The target was an HTH cro/C1-type domain-containing protein from Gammaproteobacteria.

Target sequence: MLNKRFSERLNKELDNIGVPEATAERIEILSKLIKIPKFKAEALLNGITSPDEAVLKTLAQELEVNADWLIGKSDSKSGAH

Starting binder sequence: PPLSEEEKEKLRKQKIFMKIANIFMAQEGTERSIRILKGLAIALERVGLPEALRAAEEVKRQVEEWERENA

Structure prediction before any mutation:
Amino acid sequence: MLNKRFSERLNKELDNIGVPEATAERIEILSKLIKIPKFKAEALLNGITSPDEAVLKTLAQELEVNADWLIGKSDSKSGAH
Amino acid sequence: PPLSEEEKEKLRKQKIFMKIANIFMAQEGTERSIRILKGLAIALERVGLPEALRAAEEVKRQVEEWERENA
């Protein structure tokens, strides 16, 4: 449940800002942006895993979105990270 | 005066795309890096802010250089 909500919100935000939809490109962009291995980025994007606290913090900072929104704890996308 | 929500969104996108572009311009001129950078130039142009437009031109110049080297 939370893995799917997170991946849906992550992909929706990447779509919204215009990051390419092509899977390999999106994985590489995310991997490099938040400095995690490609296999972790792939798992996050596909809803296989949830981010740990450090990854979530970095995602929220780099994308400038509310961390609680990303993981489905809040409906407010903007605000404190 | 305070920035509108639209202006805030443009500044956010500019920051994110410029960072991604710098990351990939520091890489090798692979086919994938070129494709990613081409998409980022379009995204920066859509932002439309002066700094974003300058960044888009820089990205295009790098892509053209790599395409010539790979030809």
């Amino acid at each position: 449940m939370l893995n799917k909500r997170f991946s849906e919100r992550l992909n929706k935000e990447l779509d919204n800002i215009g990051v390419p939809e092509a899977t390999a490109e999106r994985i590489e962009i995310l991997s490099k942006l938040i400095k995690i291995p490609k296999f972790k980025a792939e798992a996050l994007l596909n809803g296989i895993t949830s981010p740990d606290e450090a990854v979530l913090k970095t995602l929220a900072q780099e994308l400038e979105v509310n961390a609680d929104w990303l993981i489905g704890k809040s409906d407010s996308k903007s605000g404190a990270h | 005066p305070p920035l509108s929500e639209e202006e805030k969104e443009k500044l956010r996108k500019q920051k994110i795309f410029m960072k991604i572009a710098n990351i990939f311009m520091a890489q090798e001129g692979t086919e994938r890096s070129i494709r990613i950078l081409k998409g980022l130039a379009i995204a920066l142009e859509r932002v439309g802010l002066p700094e974003a437009l300058r960044a888009a031109e820089e990205v295009k110049r790098q892509v053209e250089e790599w395409e010539r080297e790979n030809a």

All structures and binding outcomes described here were predicted by computation, and none was measured.

## Candidate 1: position 33

Asparagine in place of Ser33, in the binder's second helix, was predicted to stabilize the complex relative to the starting design. Serine had no lasting contact with the target, whereas the longer asparagine just reached target Glu28. Elsewhere, binder Ile20 settled against target Leu33, and binder Arg12 no longer sat near the like charge of target Lys77, so the benefit may have been partly indirect. This candidate became the template, the design on which further changes were made and judged.

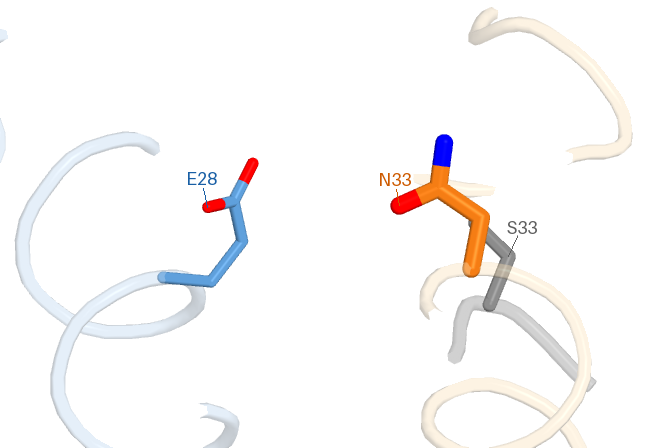
Asparagine (orange) in place of binder Ser33 (gray), with target Glu28 (blue). The close-ups each come from a single predicted structure, whose polar contacts are dashed; the discussion ignores those that don't recur across predictions.

## Candidate 2: position 9

With glutamine in place of Glu9, in the binder's first helix, computed binding went down. The glutamate had hydrogen-bonded to target Asn16 while lying close to the negative charge of target Glu13. Glutamine removed that repulsion but held no stable contact, suggesting that the hydrogen bond was worth more than the repulsion cost. The template kept Glu9.

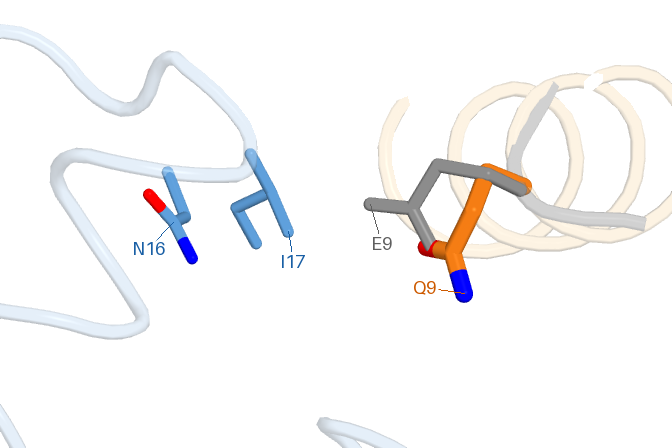
Glutamine in place of binder Glu9, with target Asn16 and Ile17.

## Candidate 3: position 32

Leucine in place of Arg32, in the binder's second helix, was predicted to be helpful. The arginine had formed a salt bridge with target Glu28 in the starting design, but in the template it merely sat near another positive residue, target Lys38. Leucine lay against target Ala24, Glu25 and Glu28. It probably both relieved the repulsion and covered nonpolar surface, which even glutamates offer along their carbon stems. The change joined Asn33 in the template.

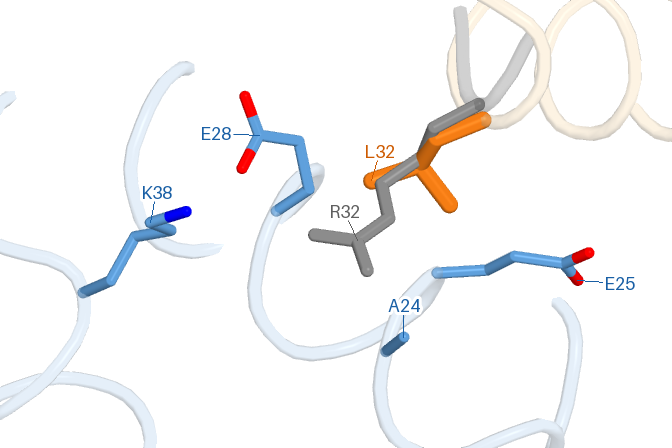
Leucine in place of binder Arg32, with target Ala24, Glu25, Glu28 and Lys38.

## Candidate 4: position 24

Aspartate in place of Phe24, in the binder's first helix, was predicted to destabilize the complex severely. The aromatic ring had rested on Glu28, Ile29 and Lys32 of a target helix. Aspartate formed a salt bridge with that lysine, which also gained hydrogen bonds from binder Gln27 and Asn33. These polar interactions, which must compete with water, apparently could not repay the lost hydrophobic packing. Phe24 stayed.

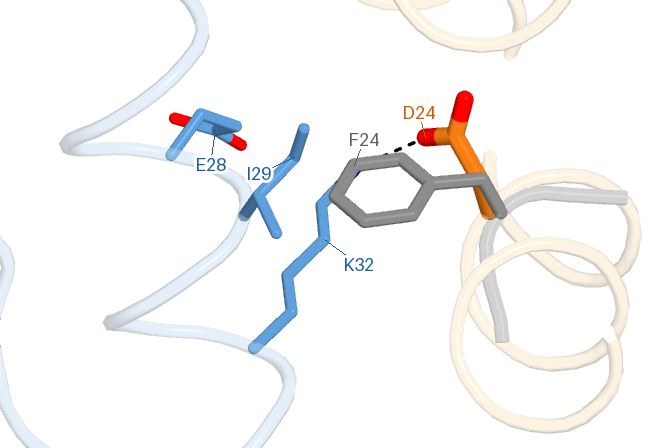
Aspartate in place of binder Phe24, with target Glu28, Ile29 and Lys32.

## Candidate 5: position 15

Computed binding went down sharply with phenylalanine in place of Lys15, in the binder's first helix. Lysine had both lain along target Glu64 and paired with its charge. The ring preserved the packing but could not form the salt bridge, which pointed to charge as the main contribution of this position. The change was dropped.

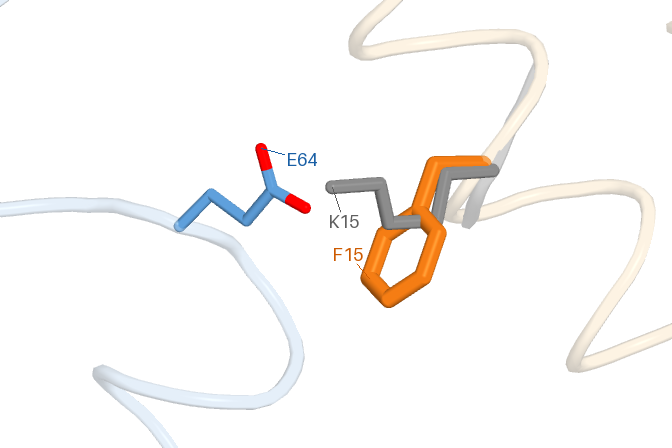
Phenylalanine in place of binder Lys15, with target Glu64.

## Candidate 6: position 16

Leucine in place of Ile16, in the binder's first helix, was predicted to be harmful. Both isomers touched target Ile17, but leucine traded target Leu63 for target Leu33. Binder Ile20 lost its own contact with Leu33, while binder Arg12 gained one with target Ile17. Moving the side chain's branch point seemed to unsettle the fit within this hydrophobic patch, and the template kept isoleucine.

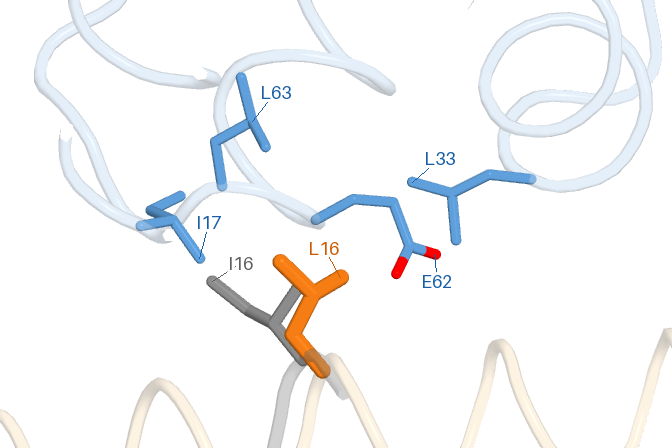
Leucine in place of binder Ile16, with target Ile17, Leu33, Glu62 and Leu63.

## Candidate 7: position 13

Glutamine in place of Lys13, in the binder's first helix, brought computed binding down. Either side chain leaned on target Ile17, so the contacts did not explain the difference. Losing a positive charge near an acidic target surface was one possible cause. Lys13 was retained.

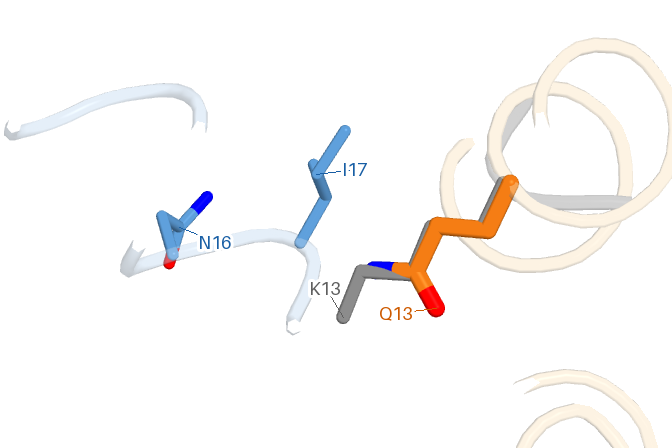
Glutamine in place of binder Lys13, with target Asn16 and Ile17.

## Candidate 8: position 12

Alanine in place of Arg12, in the binder's first helix, was predicted to be very harmful. Arginine had tied separate parts of the target together, forming a salt bridge with Glu13, hydrogen-bonding to the backbone of Leu63 and lying against Glu64. Alanine only grazed Glu64. Binder Ile16 also lost target Leu63, and binder Phe17 lost target Val19, so the long side chain may have helped seat its neighbors too. Arg12 stayed.

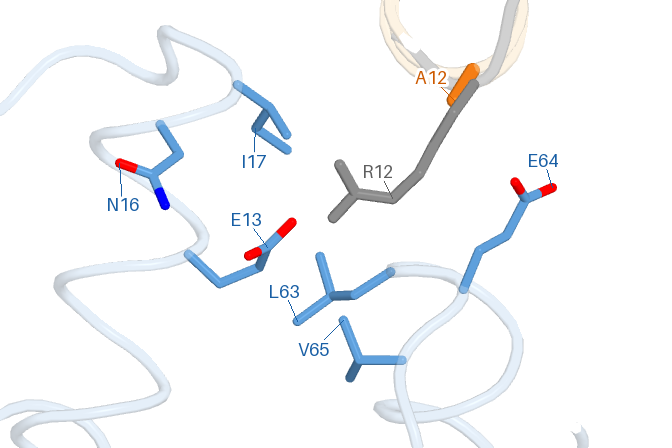
Alanine in place of binder Arg12, with target residues including Glu13, Leu63 and Glu64.

## Candidate 9: position 27

Phenylalanine in place of Gln27, in the loop after the binder's first helix, was predicted to destabilize the complex. Glutamine had only brushed target Lys32, and the ring made fuller contact with it, which left the outcome unexplained. A large hydrophobic group may simply have suited this loop less well than a polar one. The template was unchanged.

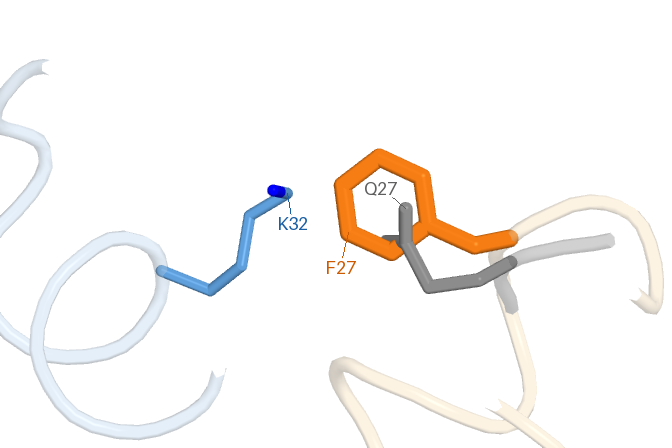
Phenylalanine in place of binder Gln27, with target Lys32.

## Candidate 10: position 16

With tryptophan in place of binder Ile16, computed binding went down steeply. The indole kept target Ile17 and Leu63, spread onto target Leu14, Val19, Leu33 and Glu62, and hydrogen-bonded to the Glu62 backbone. Binder Arg12 even gained a salt bridge with target Glu64. However, packing was lost between binder Phe17 and target Val19, and between binder Lys19 and target Glu62. The broader contact probably reflected crowding of a site suited to a smaller residue, and the change was discarded.

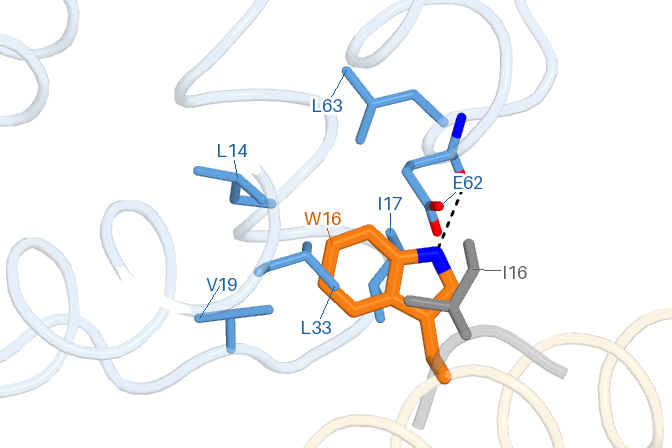
Tryptophan in place of binder Ile16, with target Leu14, Ile17, Val19, Leu33, Glu62 and Leu63.

## Candidate 11: position 9

Leucine in place of binder Glu9 was predicted to be harmful. The hydrogen bond to target Asn16 gave way to a glancing touch, and binder Ile20 came off target Leu33. As with glutamine, removing the repulsion from target Glu13 did not appear to make up for the missing bond. Glu9 remained.

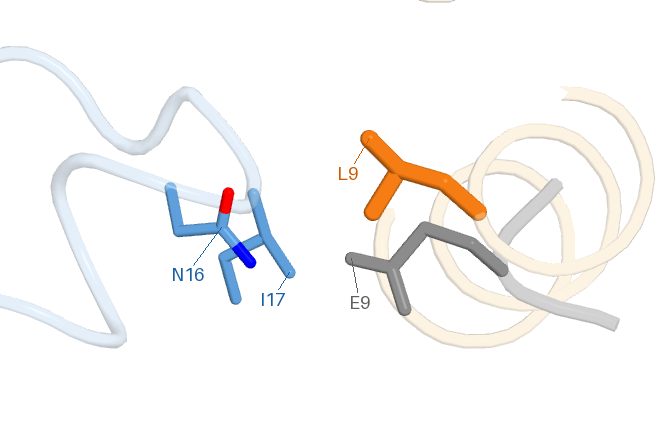
Leucine in place of binder Glu9, with target Asn16 and Ile17.

## Candidate 12: position 12

Computed binding went down with tyrosine in place of binder Arg12. Tyrosine kept the hydrogen bond to the backbone of target Leu63 and shifted its packing from target Glu64 to Ile17, while nearby contacts rearranged. It still reached target Glu13, but through a hydrogen bond instead of a salt bridge. This partial imitation of arginine may explain why it cost less than alanine. It was not carried forward.

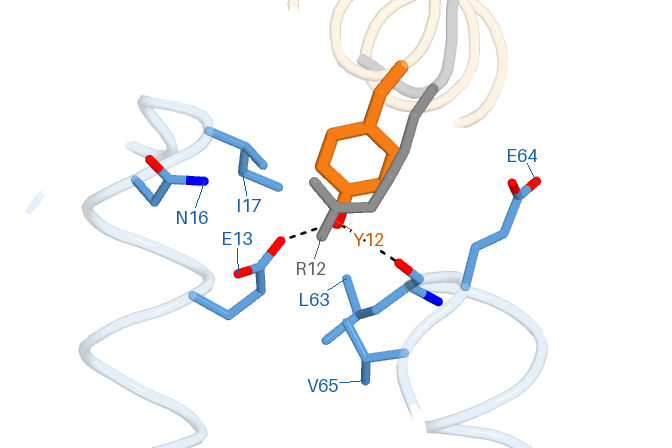
Tyrosine in place of binder Arg12, with target residues including Glu13, Ile17, Leu63 and Glu64.

## Candidate 13: position 19

Leucine in place of Lys19, in the binder's first helix, was predicted to destabilize the complex greatly. Lysine had lain against target Leu33 and Glu62 while its charged tip formed a salt bridge with the glutamate. Leucine kept only Leu33, which binder Ile20 no longer touched. The position seemed to need both the carbon chain and the charge of lysine, so the template kept it.

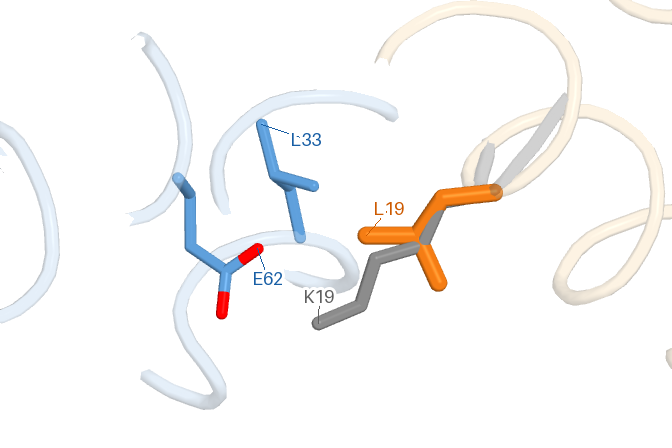
Leucine in place of binder Lys19, with target Leu33 and Glu62.

## Candidate 14: position 12

Histidine in place of binder Arg12 sent computed binding far down. It preserved the hydrogen bond to the backbone of target Leu63 and the packing against target Glu64, and added a hydrogen bond to the latter. But the shorter, mostly neutral side chain did not engage target Glu13, and binder Phe17 and Ile20 lost some packing. Taken with alanine and tyrosine, this suggested that the link to Glu13 mattered most here. Arg12 was kept.

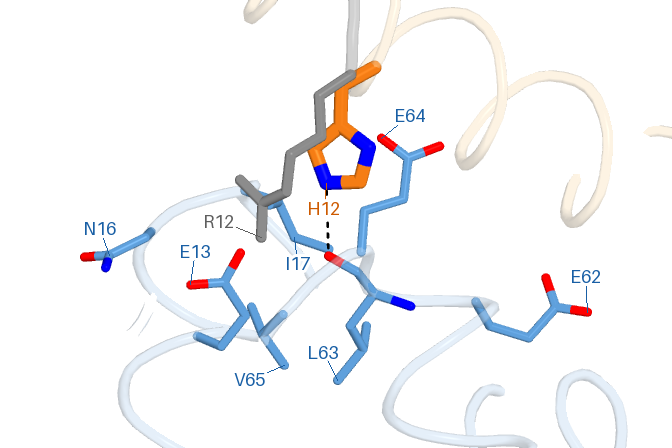
Histidine in place of binder Arg12, with target residues including Glu13, Leu63 and Glu64.

## Candidate 15: position 17

Leucine in place of Phe17, in the binder's first helix, was predicted to stabilize the complex. The ring had covered target Ile17, Gly18 and Val19, and leucine touched only Ile17. In return, binder Lys13 settled against target Asn16 and hydrogen-bonded to its backbone, and binder Ala43 met target Gly18. The smaller side chain may have let both binder helices sit closer to this stretch of the target. The change entered the template alongside Leu32 and Asn33.

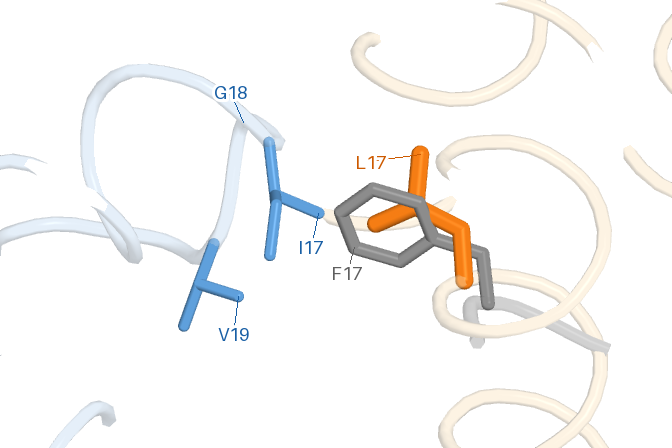
Leucine in place of binder Phe17, with target Ile17, Gly18 and Val19.

## Candidate 16: position 16

Leucine in place of binder Ile16, now next to Leu17, was predicted to be harmless, leaving computed binding about level. It again kept target Ile17 and exchanged target Leu63 for Leu33, while binder Lys15 lost its packing against target Glu64. This time binder Ile20 did not lose target Leu33, which may explain why a change that had been harmful on an earlier template was tolerated. With nothing gained, Ile16 stayed.

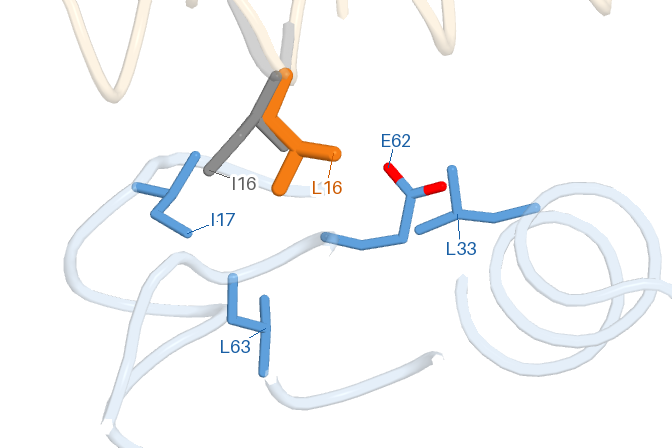
Leucine in place of binder Ile16, with target Ile17, Leu33, Glu62 and Leu63.

## The resulting design and the target's preferences

Candidate 15 was the best overall, with computed binding far above that of the starting design. It carried leucine in place of Phe17, leucine in place of Arg32 and asparagine in place of Ser33.

Final binder sequence: PPLSEEEKEKLRKQKILMKIANIFMAQEGTELNIRILKGLAIALERVGLPEALRAAEEVKRQVEEWERENA

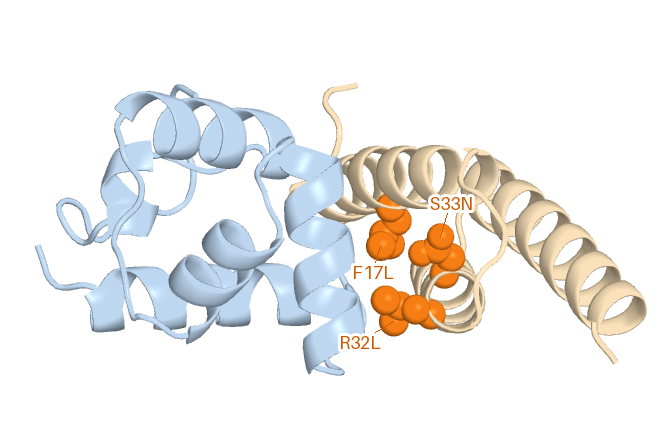
The whole final complex, with the target in pale blue, the binder in pale orange and side chains that differ from the start as orange spheres.

The predictions favored a hydrophobic center bordered by long, positively charged side chains. In that center, binder Ile16, Leu17, Ile20, Ile23 and Phe24 covered target Ile17, Ile29, Leu33 and Leu63. Medium-sized aliphatic residues did best at binder positions 16 and 17, and the aromatic ring far outdid aspartate at 24. At the border, binder Arg12, Lys15 and Lys19 paired with target Glu13, Glu64 and Glu62, respectively, and every replacement tried for them lowered computed binding. Binder Glu9 and Lys13, both hydrogen-bonded to target Asn16 in the final design, were also preferred over their substitutes.

On the binder's second helix, the predictions favored leucine at 32 and asparagine at 33, facing the target helix around Glu28. Binder Arg35 and Ile36 also engaged that helix, but like Ile20 and Ile23 they were never varied.

The predictions argued against trading the first helix's salt bridges for hydrophobic contact, giving up the packing at binder position 24 for a charge pair, and placing bulky rings at 16, 17 or 27. They favored side chains that fitted alongside their neighbors over those that simply touched more of the target.